# Substitutions in an antibody Fv against a Chryseobacterium DnaA-domain protein

The target is the chromosomal replication initiator DnaA C-terminal domain-containing protein from Chryseobacterium.

Target sequence: MSDKSSVLKKVKKIVSTEVGITGAELVSQCRKQEFVYARMIFTCICNKRFGITQKEIAEYLKLKQPMISLYLSNTVKDLQHNERFRRKYNACYDRLNKLEEFHDKIEARNRILSK

Starting Fv, with heavy (HC) and light (LC) chains each numbered sequentially: VH: QVQLVQSGAEVKKPGASVKVSCKASGYTFTRYDMVWVRQAPGQGLEWMGDLMVFFGITFYSENFKGRVTMTRDTSTSTVYMELSSLRSEDTAVYYCARAYPSLKRFTHWGQGTLVTVSS VL: DIQMTQSPSSLSASVGDRVTITCQASQDISKYLSWYQQKPGKAPKLLIYYADRLEDGVPSRFSGSGSGQDYTLTISSLQPEDFATYYCLQSYDTTSTFGQGTKLEIK

A model of the two together, with the target as the first chain:
């Protein structure tokens, strides 16, 4: 699906920017904590917000599916207890919300203009 | 249009509980957080707590910890605030507001719900 | 919880005046501070977030500044509709705290 590929690329760009790493570092096998946090945020947003399956995320990140499941469960824990992780997650989520709000405003204006 | 519509005014006796609802429309309910703020007559604003709507995770003011519970029902796009062990000092207007998660911008507010606690 | 000290508690001013209102936090809140306007019988309205960012649709005569523990709201030229109560809000981490408010009255 071209929609899924486009979503994966968009989320990768947003998350890598907010965490302060490259897109290549995000999809790497490196286990530095910042890279792991970026992959966790990426995974959660793709799966929970955009409905991309754990299998599809595992294929994109070149990880085994049990790691994706672990990322999802650890994200909830870190949202409750880890300030640094929570701030980065929320920044990514807000960036996506602002993009959707902008798209919605443009779409509404276009509907009015097409009358 | 983003709208938050709260349940109607309530009169309660000391020791009772109250549950105020806040129904959201005009946006994707789970994409934003919800905050509850109250204001006693002639007094300032008092933050009660935040709800991360998607996950159901809550953060409460220490002044209300143990007495307040915030929940949501994603199927009806509704957030609830329940305050127990009511006292006369809990007489206030209770507001819900939509919050951006990152910077806690309370951009859209409900109309307010007056809760009166009297014997 | 982080304490917020807002001053002054009340202020009288004339249309066209420049007004400043201050908030001091009990610890460094790293610009996680916002300003709200409230008129009697109405819900609060967001003016400024992240210390100095103007919310969409808010007139440019409103501005915010500050860092660390000390923050200021400025109204550069008061209009009749600006007479209201103003609140700061810290939202540094999981909890938030309003200042006690500043009532801005017509002189």
């Amino acid at each position: 699906m071209s929609d899924k590929s486009s979503v994966l690329k968009k989320v990768k760009k947003i998350v890598s920017t907010e965490v302060g790493i490259t897109g290549a570092e995000l999809v790497s096998q490196c286990r530095k904590q910042e890279f792991v946090y970026a992959r966790m945020i990426f995974t959660c947003i793709c799966n929970k917000r955009f409905g991309i399956t754990q299998k599809e995320i595992a294929e994109y990140l070149k990880l085994k599916q049990p790691m994706i499941s672990l990322y999802l469960s650890n994200t909830v824990k870190d949202l409750q207890h880890n300030e640094r992780f929570r701030r980065k997650y929320n920044a990514c989520y807000d960036r996506l919300n602002k993009l959707e709000e902008f798209h919605d405003k443009i779409e509404a204006r276009n509907r009015i203009l097409s009358k | 249009q983003v709208q938050l519509v709260q349940s109607g005014a309530e009169v309660k006796k000391p020791g009772a509980s109250v549950k105020v609802s806040c129904k959201a429309s005009g946006y994707t309910f789970t994409r934003y957080d919800m905050v509850w703020v109250r204001q006693a007559p002639g007094q300032g604003l008092e933050w009660m707590g935040d709800l991360m709507v998607f996950f159901g995770i809550t953060f409460y003011s220490e002044n209300f910890k143990g007495r307040v519970t915030m929940t949501r029902d994603t199927s009806t796009s509704t957030v609830y605030m329940e305050l127990s062990s009511l006292r006369s000092e809990d007489t206030a207007v209770y507001y819900c507001a939509r919050a951006y998660p990152s910077l806690k911008r309370f951009t859209h507010w409900g109309q307010g719900t007056l809760v009166t606690v009297s014997s | 919880d982080i304490q917020m000290t807002q001053s002054p508690s009340s202020l009288s001013a004339s249309v066209g005046d420049r007004v400043t209102i201050t908030c001091q936090a009990s610890q460094d809140i790293s610009k996680y501070l916002s300003w709200y306007q409230q008129k009697p019988g109405k819900a609060p309205k967001l003016l400024i977030y992240y210390a100095d960012r103007l919310e969409d649709g808010v007139p440019s005569r409103f501005s915010g500044s500050g860092s660390g523990q000390d923050y200021t709201l400025t109204i550069s030229s008061l209009q009749p509709e600006d007479f209201a109560t103003y609140y700061c809000l810290q939202s540094y981490d999981t909890t938030s705290t309003f200042g006690q408010g500043t009532k801005l009255e017509i002189k």

All structures and binding effects described here are computed, not measured.

1. With P101T in HC CDR3, predicted affinity falls. The proline rests against target N90 and D94. Threonine hydrogen-bonds to both, while HC Y100 loses its packing against target E101. The new bonds may be worth less than the ring's restraint on the loop, and the starting design remains the parent.

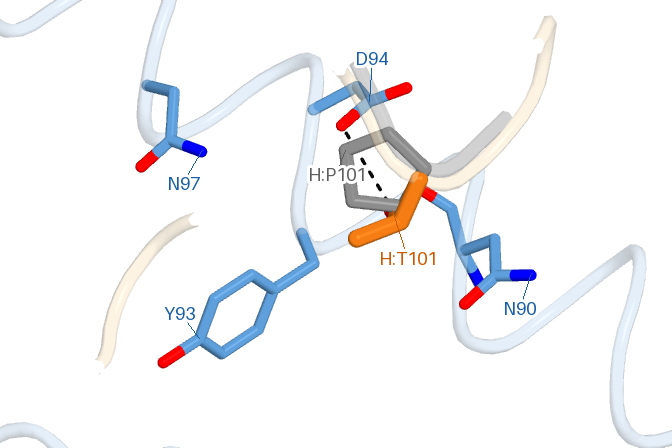
HC P101T, with the old side chain in gray, the new one in orange, and target N90, Y93, D94 and N97 in blue. These views use one predicted model apiece and draw its polar contacts as dashes; some don't hold up in repeat predictions, and the text doesn't count them.

2. T94Y in LC CDR3 leaves predicted affinity about the same. Threonine only grazes target R86, whereas tyrosine lies against R86 and H81 and hydrogen-bonds to the H81 backbone. Meanwhile, target E101 loses its salt bridge with HC R98 and its packing with HC Y100. Gains and losses may cancel, and the substitution is not kept.

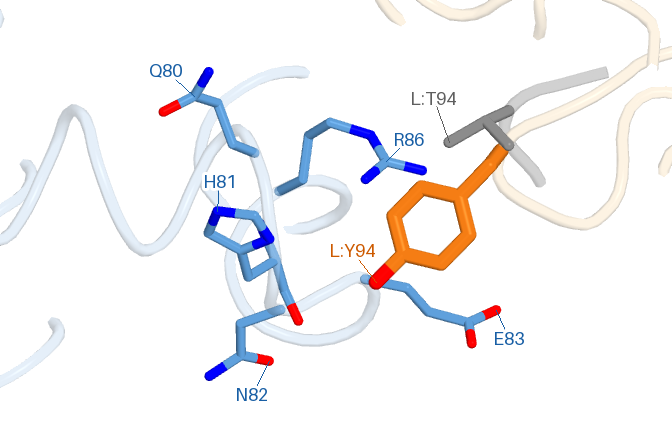
LC T94Y beside target H81, E83 and R86.

3. HC T30V/S102N, in CDR1 and CDR3, is predicted to bind much like the parent. Either residue at HC 30 makes only glancing contact with target Y93. Asparagine at HC 102 stays against target N90 and D94 and reaches A91, but gives up the backbone hydrogen bond to D94. Neither substitution is carried forward.

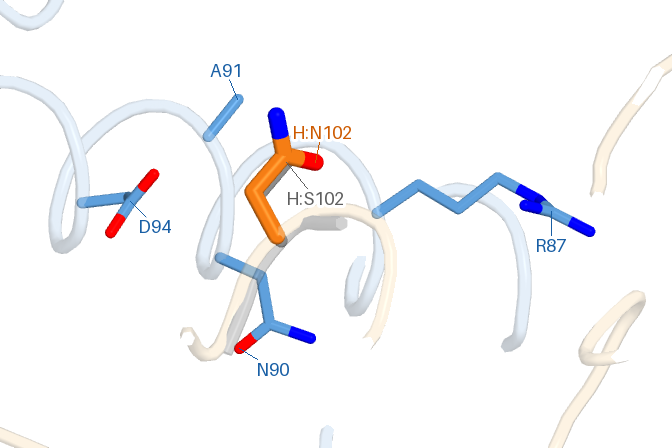
HC S102N with target R87, N90, A91 and D94.

4. F55Y in HC CDR2 makes little difference to predicted affinity. Phenylalanine sits in a largely hydrophobic patch formed by target C44, V76, L79 and Y89, of which tyrosine retains V76 and L79. The added hydroxyl finds no hydrogen-bond partner on the target, and phenylalanine stays.

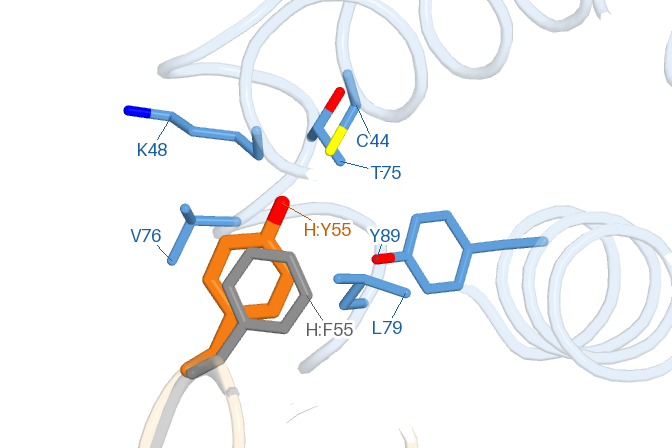
HC F55Y among target C44, V76, L79 and Y89.

5. R31Y in HC CDR1 is expected to enhance affinity. Arginine forms a salt bridge with target E100, but also presses its positive charge against target R49. Tyrosine keeps the R49 contact and the backbone hydrogen bond to target N97. Setting a neutral aromatic ring beside R49 probably outweighs the lost salt bridge. This design becomes the parent.

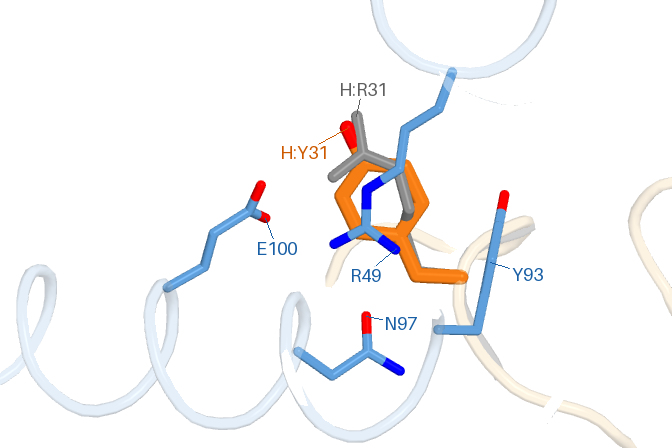
HC R31Y near target R49, Y93, N97 and E100.

6. Predicted affinity falls sharply with HC Y31L. Leucine preserves the contact with target R49 and the backbone bond to N97, and adds packing against Y93, so the contacts do not explain the loss. A flat ring may suit the guanidinium of R49 better than a branched aliphatic group does. Tyrosine is retained.

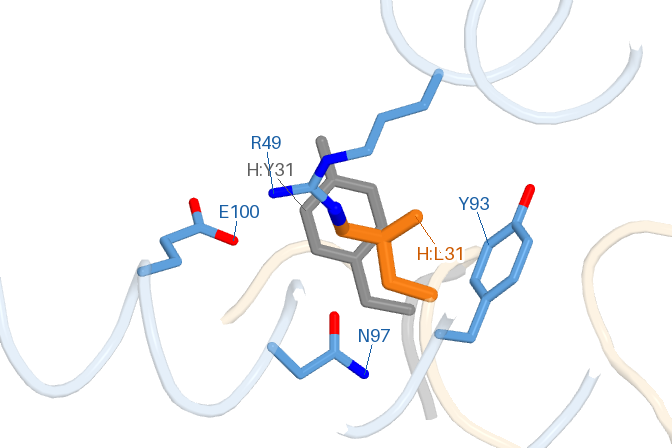
HC Y31L near target R49, Y93, N97 and E100.

7. The modelled interface improves with F59W in HC CDR2. In the parent, phenylalanine only skims target L79, Q80 and R86. The larger indole settles against R86, plausibly giving the arginine a broader aromatic face. HC F55 loses contact with target Y89, but the substitution joins HC R31Y in the parent.

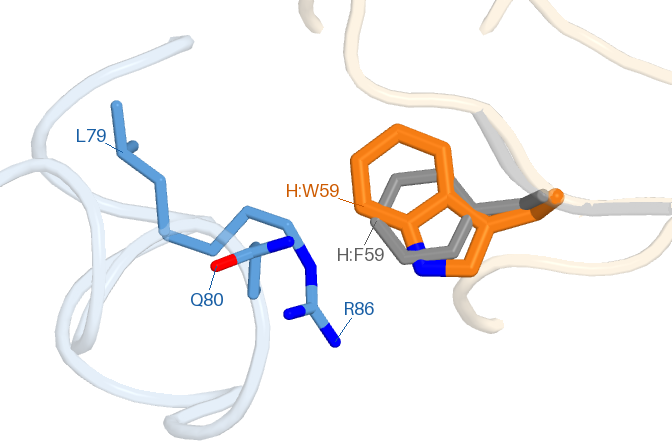
HC F59W with target L79, Q80 and R86.

8. HC F54M, also in CDR2, is predicted to bind better. Both side chains lie against target K48, and the differences appear nearby: HC F55 now contacts K48 too, and HC Y31 hydrogen-bonds to the backbone of target R49. Flexible methionine may let these neighbours settle closer. It is carried forward.

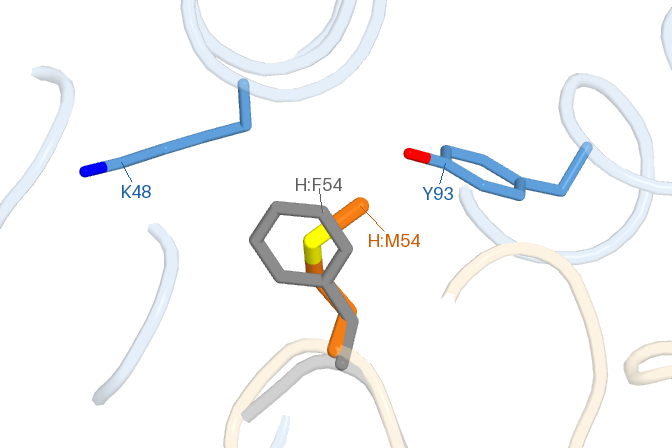
HC F54M beside target K48 and Y93.

9. Predicted affinity is essentially unchanged by Y92F in LC CDR3. This residue hydrogen-bonds to target R87 through its backbone, which phenylalanine does as well. The hydroxyl appears dispensable, but removing it brings no gain, so the parent keeps tyrosine.

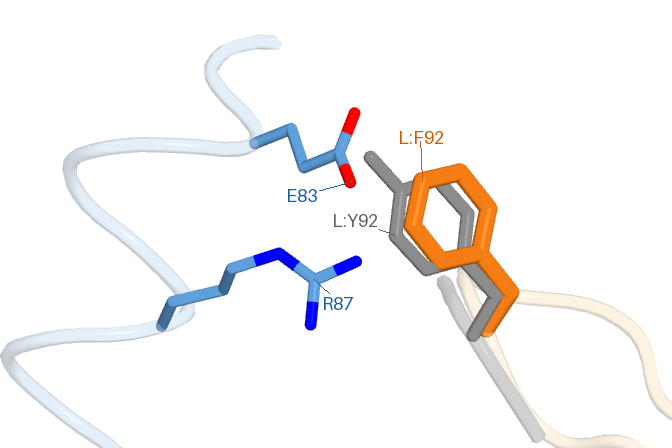
LC Y92F beside target E83 and R87.

10. HC P101F is expected to reduce affinity greatly. In the current parent, proline contacts target N90 and Y93. Phenylalanine keeps both, reaches Y89 and adds a backbone hydrogen bond to D94. Elsewhere, HC I57 meets target L79, while HC Y31 loses its bond to the R49 backbone. A bulky replacement may alter how the loop and its neighbours sit, and proline stays.

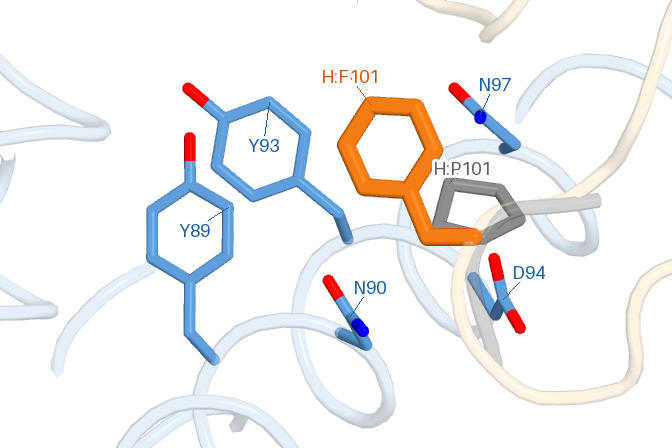
HC P101F with target Y89, N90, Y93 and D94.

11. With HC P101V, predicted affinity decreases. Valine reproduces proline's packing against target N90 and Y93 and gains the backbone bond to D94. However, HC Y31 loses its bond to target R49, and HC R98 its salt bridge to target E101. Since valine is close to proline in size, bulk alone is unlikely to be the problem. The parent is unchanged.

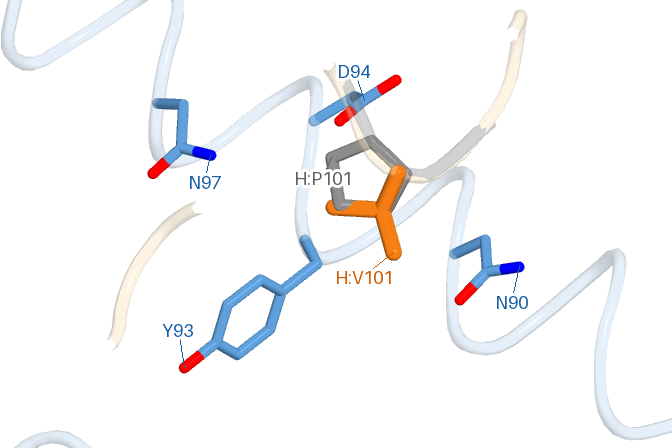
HC P101V with target N90, Y93, D94 and N97.

12. Predicted affinity rises with Y100E/S102A in HC CDR3. Glutamate gives up tyrosine's packing and hydrogen bond with target E101 but stays against D94, an unlikely partner for another acid. Alanine retains serine's contacts with target N90 and D94, including the backbone bond. HC R105 is no longer close to the like-charged target K98, and LC Y92 takes over packing against target R87 from LC Y32, which also loses its hydrogen bond there. Relief of the K98 repulsion may contribute, but neither substitution can be credited alone. Both enter the parent.

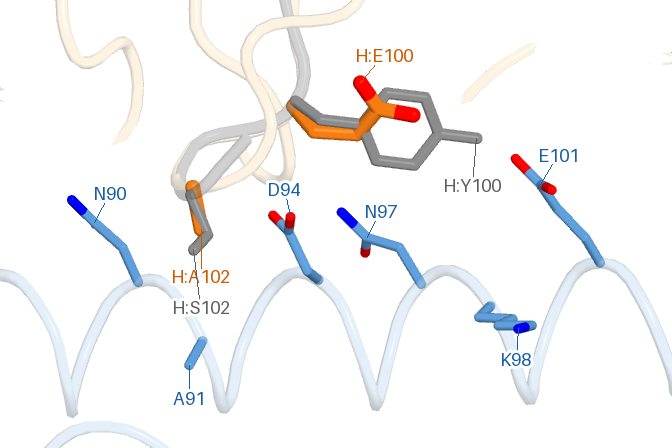
HC Y100E/S102A with target N90, D94, K98 and E101.

13. The modelled interface deteriorates with Y32I in HC CDR1. Tyrosine leans on target N97 and hydrogen-bonds to E101, whereas the shorter, nonpolar isoleucine hardly reaches N97 and cannot make that bond. At target D94, the backbone bond from HC L103 disappears and HC E100 trades packing for a like-charge approach. LC Y32 regains its hold on target R87, apparently without making up the loss. The parent keeps HC Y32.

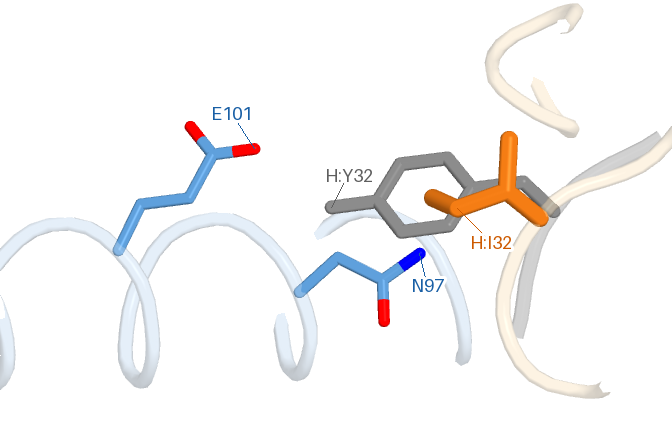
HC Y32I beside target N97 and E101.

14. HC E100T is predicted to bind about as well as the parent. Threonine only brushes target D94, where glutamate packs closely, and LC Y92 loses its packing against target R87. This suggests that the gain in design 12 does not require a negative charge at HC 100. Glutamate remains.

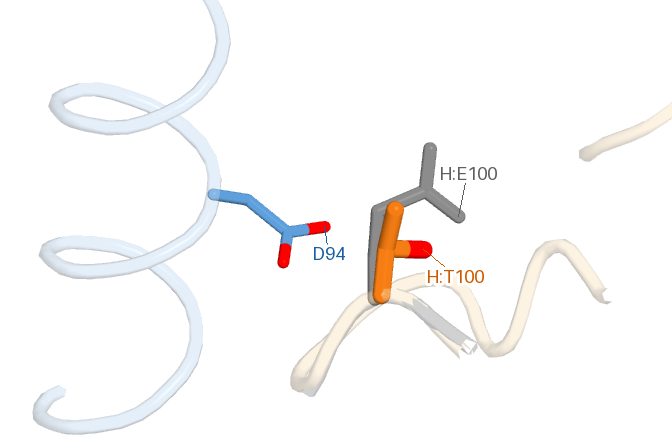
HC E100T beside target D94.

15. HC P101Y is predicted to bind worse. Like phenylalanine, tyrosine adds target Y89 and a backbone bond to D94 to proline's contacts. Yet HC E100 and HC A102 lose their packing against D94, the glutamate's charge sits close to that aspartate, and HC Y31 loses contact with target Y93. Polar, branched and aromatic replacements all fall short, which points to a role for proline in shaping the loop. It is retained.

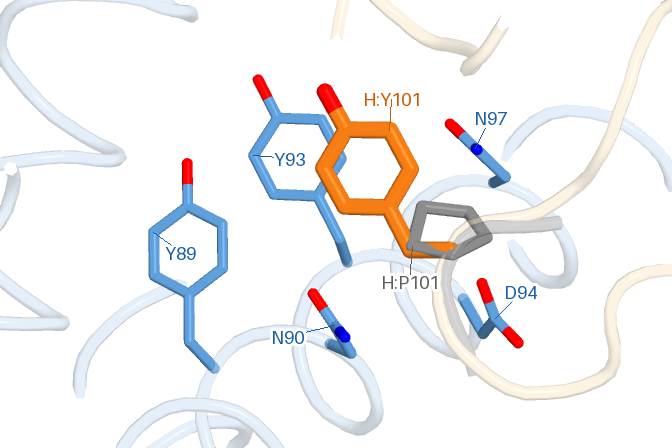
HC P101Y with target Y89, N90, Y93 and D94.

16. Predicted affinity decreases with HC A102S/LC Y32D. Serine makes the same contacts with target N90 and D94 as alanine, and HC P101 gains a backbone bond to N90. In LC CDR1, aspartate forms a salt bridge with target R87, which tyrosine only grazes. These contacts look favorable and do not explain the result. Desolvating the new polar groups may be costly, but the two effects cannot be separated, and neither substitution is kept.

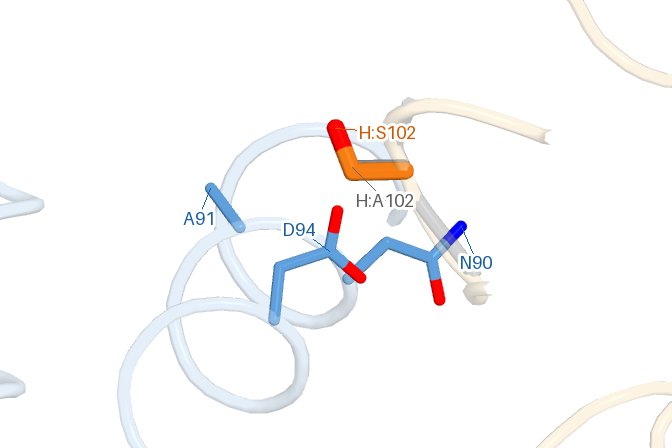
HC A102S with target N90, A91 and D94.

Design 12 is the best overall, carrying HC R31Y/F54M/F59W/Y100E/S102A. It is predicted to bind far better than the starting Fv, and its interface is modelled with confidence.

Final sequence: VH: QVQLVQSGAEVKKPGASVKVSCKASGYTFTYYDMVWVRQAPGQGLEWMGDLMVMFGITWYSENFKGRVTMTRDTSTSTVYMELSSLRSEDTAVYYCARAEPALKRFTHWGQGTLVTVSS VL: DIQMTQSPSSLSASVGDRVTITCQASQDISKYLSWYQQKPGKAPKLLIYYADRLEDGVPSRFSGSGSGQDYTLTISSLQPEDFATYYCLQSYDTTSTFGQGTKLEIK

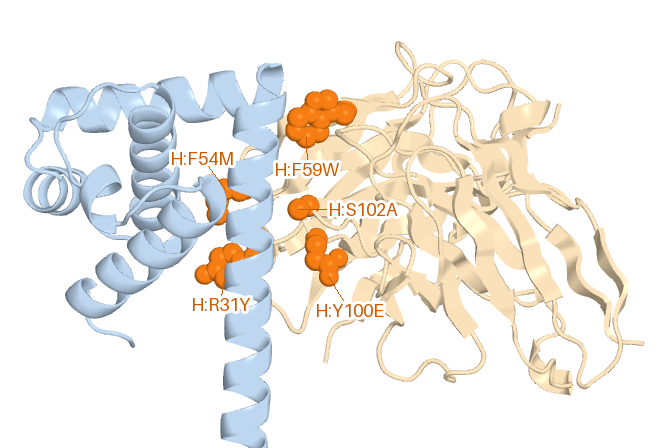
The final complex, with the target in pale blue, the Fv in pale orange and side chains that differ from the start as orange spheres.

Against this target, the predictions favor aromatic side chains beside two of its arginines: tyrosine at HC 31 against R49, and tryptophan at HC 59 against R86. Tyrosine is also favored at HC 32, where it reaches target N97 and E101. HC CDR2 supplies hydrophobic packing, with HC M52 on target L79, a flexible HC M54 on K48, and an aromatic ring at HC 55 against V76 and L79.

In HC CDR3, the predictions favor proline at 101 against target N90 and Y93, and alanine at 102 together with glutamate or threonine at 100. Backbone bonds from HC 102 and HC 103 hold target D94. The light chain adds a backbone bond from LC 92, either tyrosine or phenylalanine, to target R87, and a salt bridge from LC D93 to target R86.

The predictions disfavor replacing HC P101, placing arginine or leucine at HC 31 or isoleucine at HC 32, and combining HC S102 with LC D32. Extra contacts at a substituted residue are a poor guide on their own, because they often come with losses elsewhere in the modelled interface.